Changing an antibody Fv against a bacterial DUF6922 domain-containing protein

The starting design is an antibody Fv of 238 residues with no well-defined place on its target, a bacterial DUF6922 domain-containing protein. Every structure and outcome here is computed, and none is measured.

Target sequence: MEANLQLPPILFWDIDPSKLDYDAKARFIIGRVVMYGSLADWTAILAYYGPDRVRDEMLQERYLDKKTLNYLSFYFEVPKTEFRCYTLQQSIPQHWNY

Starting design: VH: EVQLLESGGGLVQPGGSLRLSCAASGFTFSKYAMSWVRQAPGKGLEWVSSILHDGSNTYYADSVKGRFTISRDNSKNTLYLQMNSLRAEDTAVYYCARLGYYYSDYYYLIDVWGQGTTVTVSS VL: QAVLTQPASLSASPGASASLTCTLRSGINLDVDDFYWYQQKPGSPPQYLLRYGSDSDKQQGSGVPSRFSGSKDASANAGILLISGLQSEDEADYYCMILNNFILVFGGGTKLTVL

Co-folded model of the target and the binder:
Amino acid sequence: MEANLQLPPILFWDIDPSKLDYDAKARFIIGRVVMYGSLADWTAILAYYGPDRVRDEMLQERYLDKKTLNYLSFYFEVPKTEFRCYTLQQSIPQHWNY
Amino acid sequence: EVQLLESGGGLVQPGGSLRLSCAASGFTFSKYAMSWVRQAPGKGLEWVSSILHDGSNTYYADSVKGRFTISRDNSKNTLYLQMNSLRAEDTAVYYCARLGYYYSDYYYLIDVWGQGTTVTVSS
Amino acid sequence: QAVLTQPASLSASPGASASLTCTLRSGINLDVDDFYWYQQKPGSPPQYLLRYGSDSDKQQGSGVPSRFSGSKDASANAGILLISGLQSEDEADYYCMILNNFILVFGGGTKLTVL
Repeated sequence: MEANLQLPPILFWDIDPSKLDYDAKARFIIGRVVMYGSLADWTAILAYYGPDRVRDEMLQERYLDKKTLNYLSFYFEVPKTEFRCYTLQQSIPQHWNY
Repeated sequence: EVQLLESGGGLVQPGGSLRLSCAASGFTFSKYAMSWVRQAPGKGLEWVSSILHDGSNTYYADSVKGRFTISRDNSKNTLYLQMNSLRAEDTAVYYCARLGYYYSDYYYLIDVWGQGTTVTVSS
Repeated sequence: QAVLTQPASLSASPGASASLTCTLRSGINLDVDDFYWYQQKPGSPPQYLLRYGSDSDKQQGSGVPSRFSGSKDASANAGILLISGLQSEDEADYYCMILNNFILVFGGGTKLTVL
């Protein structure tokens, strides 16, 4: 039933939306929704992918802003230190602590 | 077809100001994050500043923070760098750079560079 | 202390290999950063060569010959650009870079001379 996921095209400003593969590109799509999407978009991806897949994909995402990382860490009850984006942020000494 | 063309460089005295422009063509400018990268004569590359696709966030190297302001006008497909309180060490070629996103591999990189514009800060 | 350190120069003979190092500052985790490599010839802007995160997470730039490759050396806390089968046109400046959250950090660059 993945064919019924409809997300605003504005979230995918840098690609042709007709080329999106919602199954193969889940991490990309979930990342755009958590960073830039609405509450409705968030609810839709949770229903479509399931919370376990959303969590697992976000653990591997290279970049999440501070607000989003804090929210996902809280929501999934996973320490920030288990997120790849957190570890990557620690590698630049003047990381933006936003 | 994708092009970045810098302008606005020149000779300026210490403490002076310049505004650099970068005209973008051949792509949807409003969809890309952009950067300025400079290179002093005979020296290496130094990142200066970055700006998100919609102008919502800006980032600066410590060496220019408080003196330089990055901005963009998406209706004119133009990136700007306002440089104030210029110093001799700001003398460099300034490159406009596009940050492309390659979602098949989940990463950004500089995928297009301009030709550069030269800023000389000298008495 | 610079975040990325490269030797200023390196020389090698045509047909040989050159191993260009890009050393991370102590306390920065080699395992998580992707190393980006750029080539620059005199009078030209830099050109993207490749990115290396791991053997399973890397990317060659469009049109970049396979004799250019990346790796990491954990004992040296460094990214490595290997250029095999050196040709005279490989004489250039080479920069490593790391990129995170729209902030870019370049190494100081290595001038490669092919003698």

The prefixes H: and L: mark the binder's heavy and light chains, and residues without a prefix belong to the target. Numbering runs sequentially along each chain. Each variant is made from the best design so far, called the reference.

1. I'm deciding whether to order the variant with L:Asn29→Asp and L:Asn101→Arg. Is it expected to bind better or worse than the starting design? Prediction: Worse; computed binding drops. The changes put a negative charge in CDR-L1 and a positive one in CDR-L3, each replacing a neutral amide. Neither design settles on the target, so there are no reliable contacts to explain the drop.

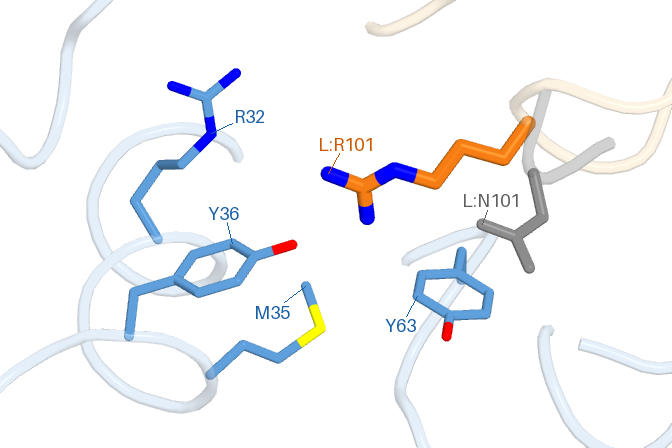
L:Asn101→Arg near Arg32, Met35, Tyr36 and Tyr63, with the reference overlaid on the variant's pose, the old side chain gray, the new one orange and target residues blue. The close-ups each come from a single predicted structure, whose polar contacts are dashed; the text follows the consensus of the predictions, so the two can differ.

2. If the variant with H:Tyr59→Phe and H:Tyr106→Trp were built, would it beat the reference? Prediction: Probably not; it is expected to fall short. CDR-H2 loses a hydroxyl and CDR-H3 gains a larger ring. The binder's placement stays uncertain, and the loss cannot be assigned to either change.

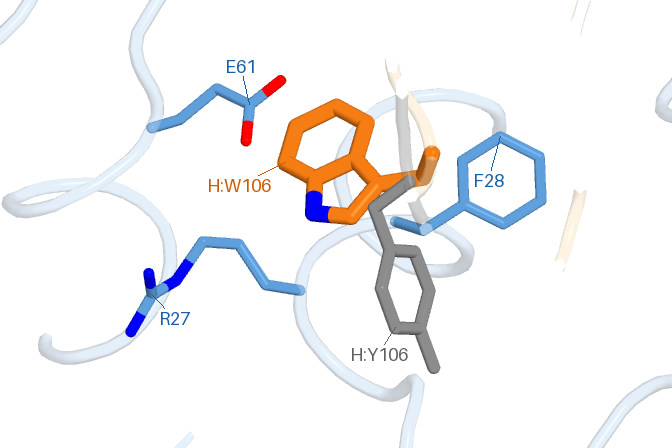
H:Tyr106→Trp near Arg27, Phe28 and Glu61, with the reference overlaid on the variant's pose.

3. I need a binder at least as good as the reference. Does H:Tyr103→Phe with L:Asp34→Gly clear that bar? Prediction: Yes, it roughly matches it in modelled binding. In this variant the backbone of H:Phe103, in CDR-H3, hydrogen-bonds to Lys25, while L:Gly34 in CDR-L1 makes no lasting contact. With no clear gain, neither change is kept.

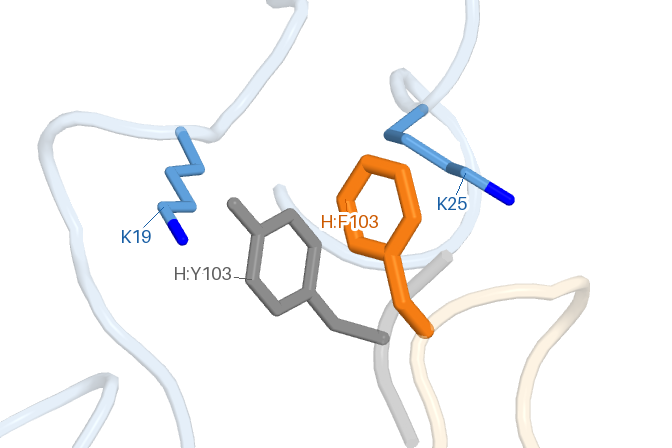
H:Tyr103→Phe near Lys19 and Lys25, with the reference overlaid on the variant's pose.

4. Is binding preserved in the H:Asp105→Trp variant? Prediction: No, it is expected to be reduced. A small acidic side chain in CDR-H3 gives way to a bulky aromatic one. Either the lost charge or the added size could matter, but neither design is placed firmly enough to tell.

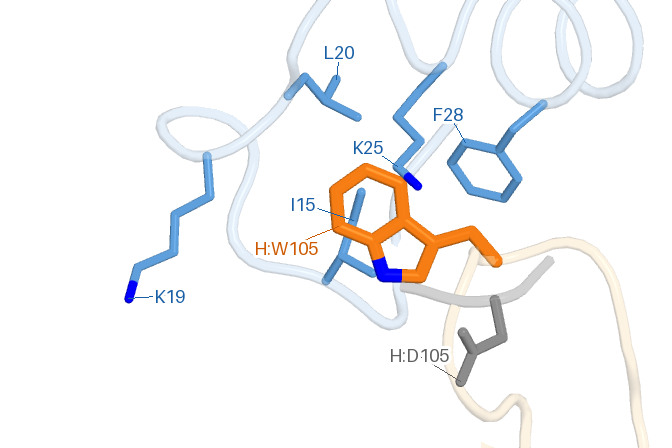
H:Asp105→Trp near Ile15, Leu20, Lys25 and Phe28, with the reference overlaid on the variant's pose.

5. Before I order H:Tyr59→Asn, should I expect it to bind better or worse than the reference? Prediction: Neither; computed binding is about the same. Trading this CDR-H2 ring for a small amide leaves the binder without a definite position, and suggests that the tyrosine contributes little at this stage. The starting design remains the reference.

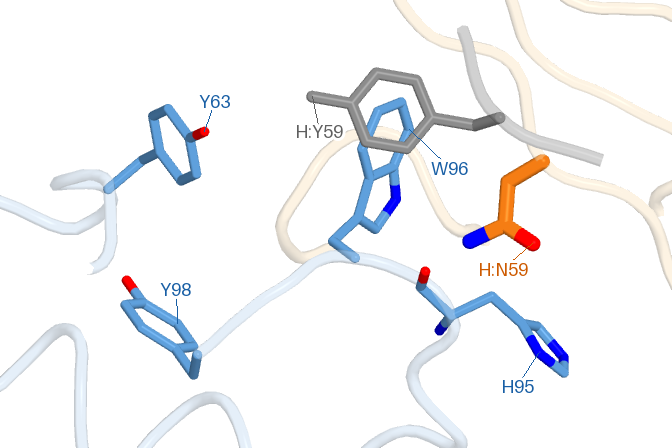
H:Tyr59→Asn with Tyr63, His95, Trp96 and Tyr98 of the target.

6. Supposing H:Lys31→Gln and H:Tyr59→Trp were built together, would the variant beat the reference? Prediction: Most likely, yes. The binder now takes up a defined position, with H:Gln31 in CDR-H1 resting against Asp14 and H:Trp59 just grazing Tyr98, the target's last residue. Glutamine drops a charge while staying polar, and tryptophan offers a broader surface, but their effects cannot be separated. Both changes are carried forward.

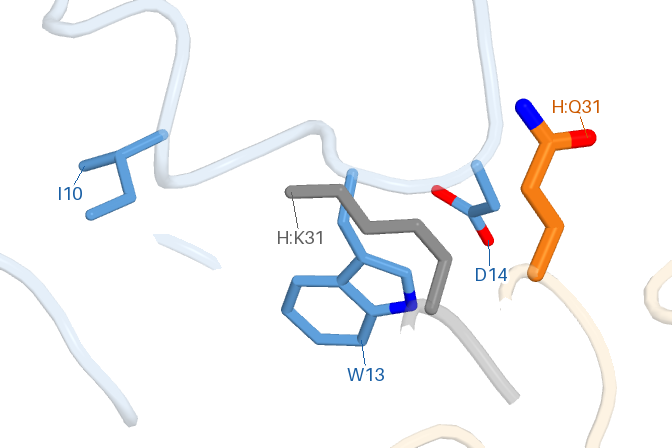
H:Lys31→Gln with Ile10, Trp13 and Asp14 of the target.

7. I need to match the reference at least. Does L:Gly53→Glu with L:Asp57→Ser manage that? Prediction: Yes, and it surpasses it in modelled binding. In the reference, L:Asp57 forms salt bridges with Arg62 and Arg84, while L:Gly53 has no consistent contact. Afterwards L:Glu53 pairs with both arginines, and L:Ser57 only brushes Arg62. The negative charge has moved within CDR-L2, plausibly to a spot from which it reaches this basic patch more comfortably. This variant becomes the reference.

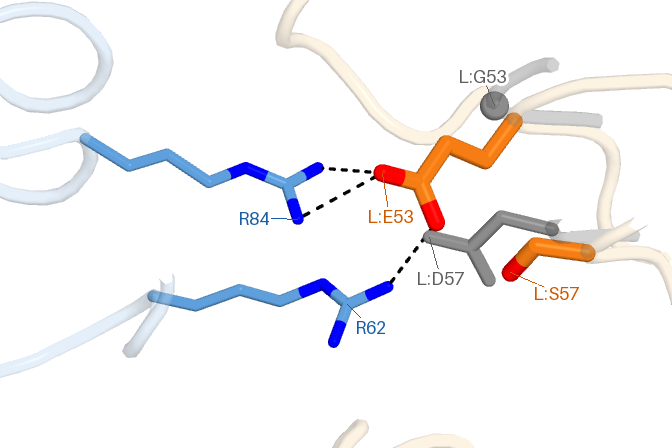
L:Gly53→Glu and L:Asp57→Ser with Arg62 and Arg84 of the target.

8. Is binding preserved with H:Gln31→Tyr and L:Ile28→Ser? Prediction: No, it is expected to be greatly reduced. In the reference, H:Gln31 hydrogen-bonds to the backbone of Trp13 and lies against Trp13 and Asp14, while L:Ile28 in CDR-L1 leans on Ser91. The variant no longer holds a clear position. A rigid ring may be unable to reproduce the glutamine's hydrogen bond, and serine offers less packing surface than isoleucine, so either change could be responsible.

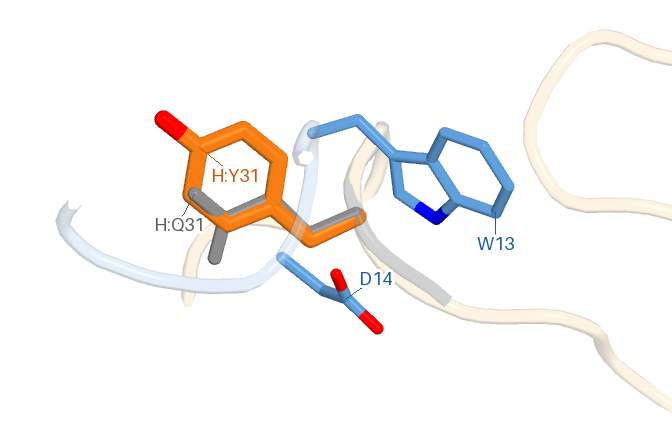
H:Gln31→Tyr near Trp13 and Asp14, with the variant overlaid on the reference's pose.

9. I'm considering ordering L:Val32→Ile with L:Asn100→Glu. Should it bind better or worse than the reference? Prediction: Far worse; computed binding drops sharply. L:Val32 in CDR-L1 sits against Thr87 and Leu88 on a target helix, and its backbone hydrogen-bonds to Arg84. L:Asn100 in CDR-L3 touches Leu88 and Ile92. With both changed, the binder's placement becomes uncertain. Burying a charge beside those hydrophobic residues could be costly, though the extra methyl group of isoleucine might also crowd the helix.

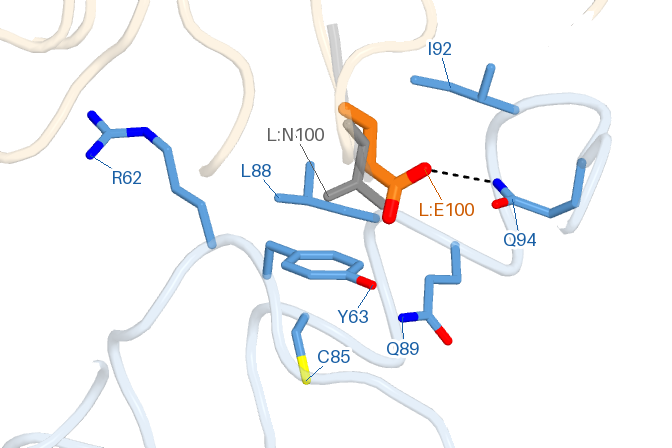
L:Asn100→Glu with target residues including Tyr63, Leu88, Gln89 and Ile92.

10. Would a variant built with L:Asn29→Gly and L:Val105→Tyr beat the reference? Prediction: Probably not; it is expected to fall far short. L:Asn29 rests on Thr87, and L:Val105 in CDR-L3 makes only glancing contact with Ile92 and Pro93. The variant has no dependable arrangement on the target. Glycine may loosen CDR-L1, or tyrosine may be too large for the valine's place.

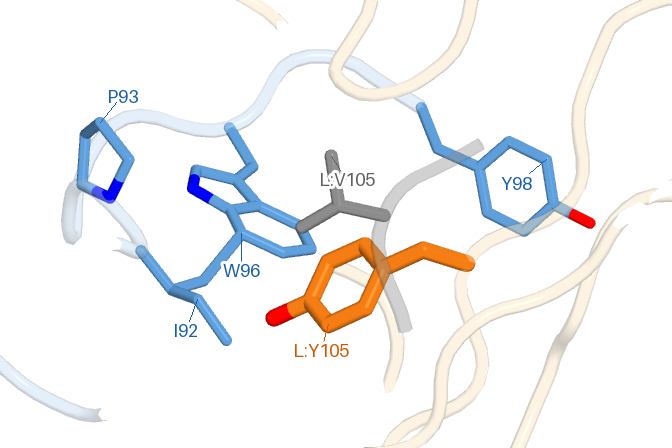
L:Val105→Tyr with Ile92, Pro93, Trp96 and Tyr98 of the target.

11. If the reference is the minimum I can accept, does L:Asp33→Phe qualify? Prediction: Yes, and its modelled binding is better. L:Asp33 in CDR-L1 touches Leu88 and hydrogen-bonds to Ser91. Phenylalanine gives up that bond and spreads across Leu88, Ser91 and Ile92. A nonpolar ring seems to suit this largely hydrophobic surface better than a carboxylate, even though L:Ile98 loses contact with Ser91 and L:Ile103 with Ile92. The change is kept.

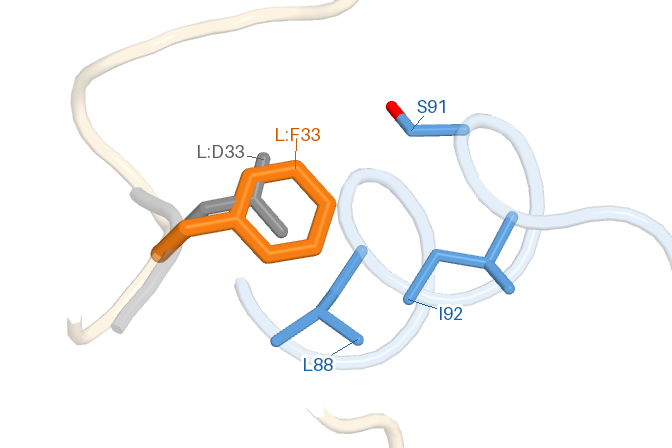
L:Asp33→Phe with Leu88, Ser91 and Ile92 of the target.

12. Does binding hold up in the L:Ser57→Asp variant? Prediction: No, it is expected to weaken. Where serine only skims Arg62, the restored aspartate forms a salt bridge with it. However, L:Glu53 loses its own bridge to Arg62, and new packing of L:Glu53 against Arg84 and L:Asp34 against Arg62 apparently does not compensate. The acids at L:53 and L:57 may be competing for one arginine. L:Ser57 stays.

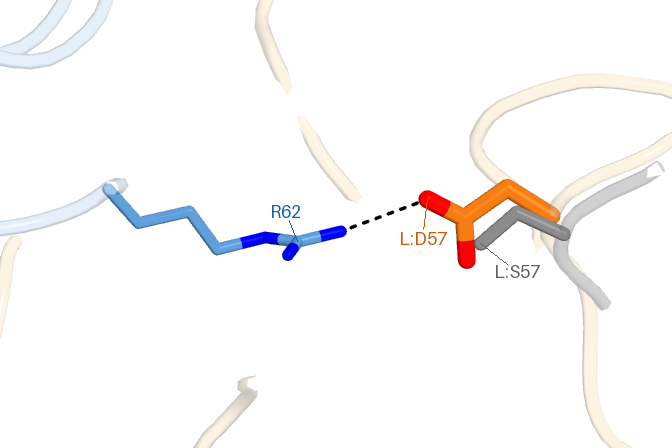
L:Ser57→Asp with Arg62 of the target.

13. I'm weighing an order for H:Leu109→Gly. Is it likely to bind better or worse than the reference? Prediction: Better; computed binding improves. Neither residue at this CDR-H3 position keeps contact with the target, but the rest of the loop adjusts. H:Tyr101 shifts from Phe28 to Asp14, and H:Tyr102 gains packing against Phe28 and a hydrogen bond to Glu61. Meanwhile H:Asp105 loses its backbone hydrogen bond to Arg62, and H:Tyr106 leaves Arg27. The benefit looks indirect, with glycine's small size or flexibility perhaps letting the loop seat differently. The change joins the reference.

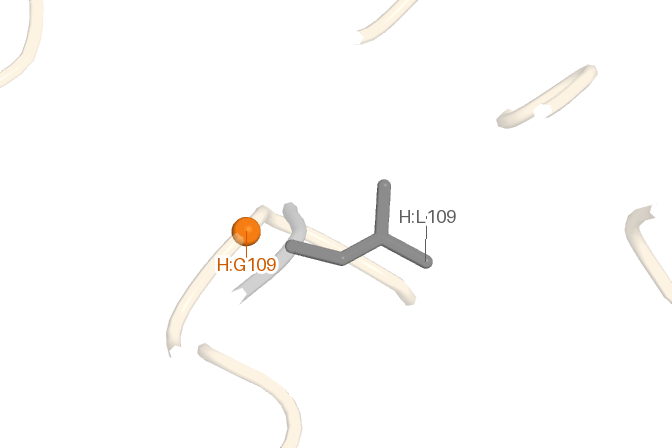
H:Leu109→Gly, with no target residue near enough to be drawn.

14. Assuming the variant with H:Tyr103→Trp and L:Ile103→Val were made, would it outdo the reference? Prediction: Probably not; its modelled binding falls short. H:Tyr103 nestles among Ile15, Leu20, Lys25 and Phe28, hydrogen-bonds to the backbones of Lys19 and Asp21, and bonds to Lys25 through its own backbone. Tryptophan keeps the packing except with Phe28, but makes none of these bonds. H:Tyr102 also lets go of Phe28 and Glu61, although H:Tyr106 picks up Phe28 and H:Tyr107 hydrogen-bonds to Arg62. In CDR-L3, either residue at L:103 touches Gln94. The heavy-chain change is therefore the likelier cause, though it is not tested alone.

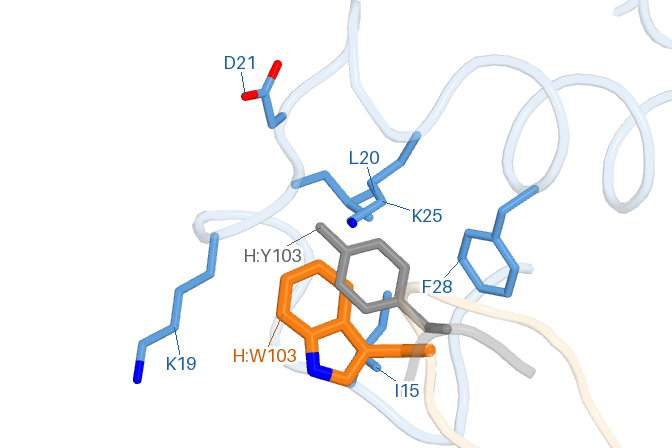
H:Tyr103→Trp with Ile15, Lys19, Leu20, Asp21, Lys25 and Phe28 of the target.

15. I need something no weaker than the reference. Does H:Gln31→Arg with L:Asn29→His clear that bar? Prediction: Yes, and it is expected to surpass it. Arginine keeps the hydrogen bond to the backbone of Trp13 and lies against that tryptophan, whereas the glutamine in the reference lies against Asp14. Histidine rests on Thr87, as asparagine does. Arginine often pairs well with aromatic rings, but the contacts differ too little to show which change helps. Both are carried forward.

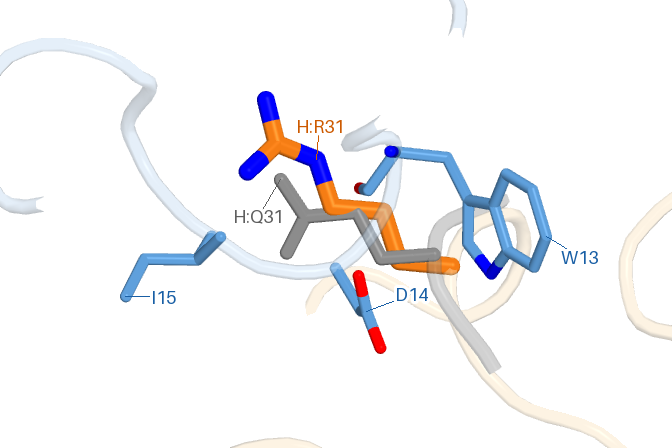
H:Gln31→Arg with Trp13, Asp14 and Ile15 of the target.

16. Is binding preserved in the H:Asn57→Ser variant? Prediction: Yes, computed binding is essentially preserved. This CDR-H2 asparagine only just reaches Asn97, and the shorter serine has no persistent contact. The position appears peripheral, and the reference keeps its asparagine.

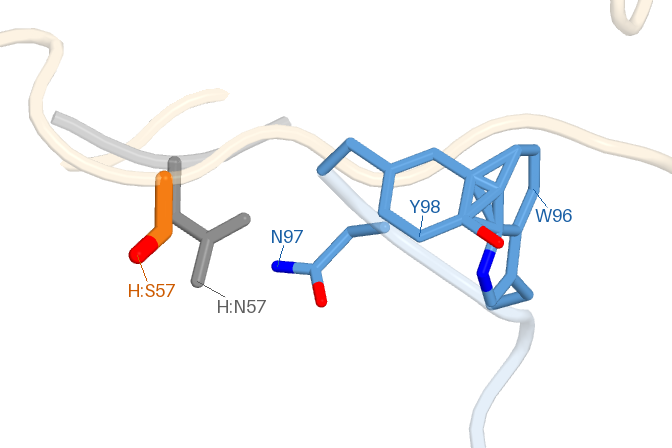
H:Asn57→Ser with Trp96, Asn97 and Tyr98 of the target.

17. I'm deciding whether to order L:Val105→Trp. Should I expect better or worse binding than the reference? Prediction: Much worse; computed binding drops steeply. Tryptophan touches Ile92 just as valine does, but L:Asn100 loses its hydrogen bonds to Gln89 and the backbone of Ile92. The large ring probably pushes CDR-L3 out of place, which would also fit the earlier variant with tyrosine here.

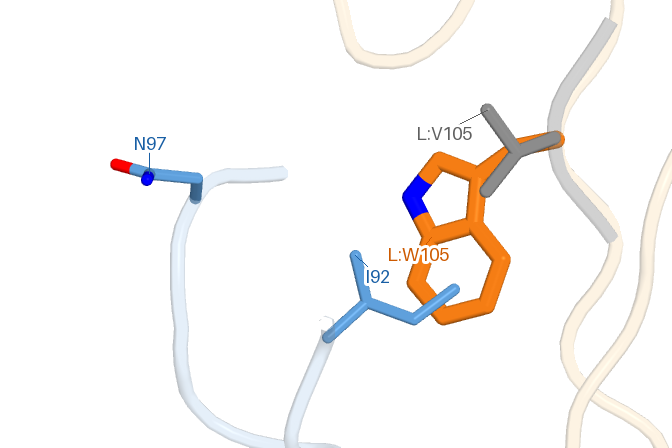
L:Val105→Trp with Ile92 and Asn97 of the target.

The best design overall is variant 15: VH: EVQLLESGGGLVQPGGSLRLSCAASGFTFSRYAMSWVRQAPGKGLEWVSSILHDGSNTWYADSVKGRFTISRDNSKNTLYLQMNSLRAEDTAVYYCARLGYYYSDYYYGIDVWGQGTTVTVSS VL: QAVLTQPASLSASPGASASLTCTLRSGIHLDVFDFYWYQQKPGSPPQYLLRYESDSSKQQGSGVPSRFSGSKDASANAGILLISGLQSEDEADYYCMILNNFILVFGGGTKLTVL

It differs from the start by H:Lys31→Arg, H:Tyr59→Trp, H:Leu109→Gly, L:Asn29→His, L:Asp33→Phe, L:Gly53→Glu and L:Asp57→Ser. Its predicted binding is far better than the starting design's, and its modelled interface is well defined.

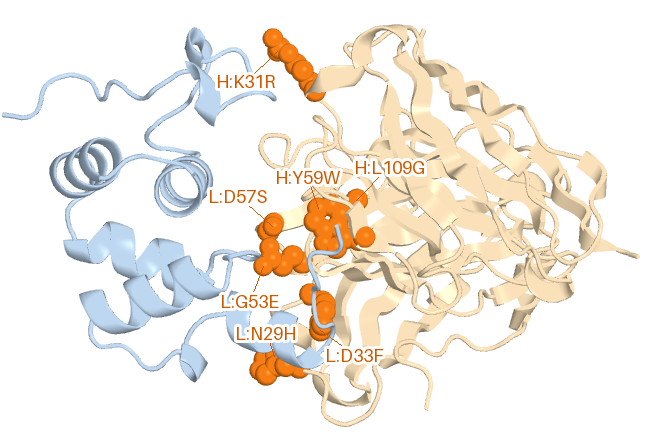
The whole final complex, with the target pale blue, the binder pale orange and the side chains that differ from the start as orange spheres.

What does this target want from a binder? In CDR-H3, the predictions favor keeping tyrosine at H:103, where it combines packing around Ile15, Leu20 and Phe28 with hydrogen bonds to the target's backbone, although an early variant containing phenylalanine there comes out even. H:Tyr102 covers Phe28 and the Glu61 to Tyr63 loop, H:Asp105 forms a salt bridge with Lys25, and glycine at H:109 appears to help the loop fit. At H:31, the favored designs carry glutamine or arginine, each able to hydrogen-bond to the backbone of Trp13.

On the light chain, the predictions favor well-placed acids facing Arg62 and Arg84, supplied by L:Glu53 and L:Asp34. They also favor nonpolar cover from Thr87 to Ile92, with L:Phe33 alongside L:Ile28 and L:Val32, and a neutral L:Asn100 that hydrogen-bonds to Gln89 and the backbone of Ile92. They disfavor an additional acid at L:57, a large ring in place of L:Val105, and tryptophan at H:105. Tyrosine at H:31, tryptophan at H:103 and glutamate at L:100 also look best avoided, though each is seen only together with another change.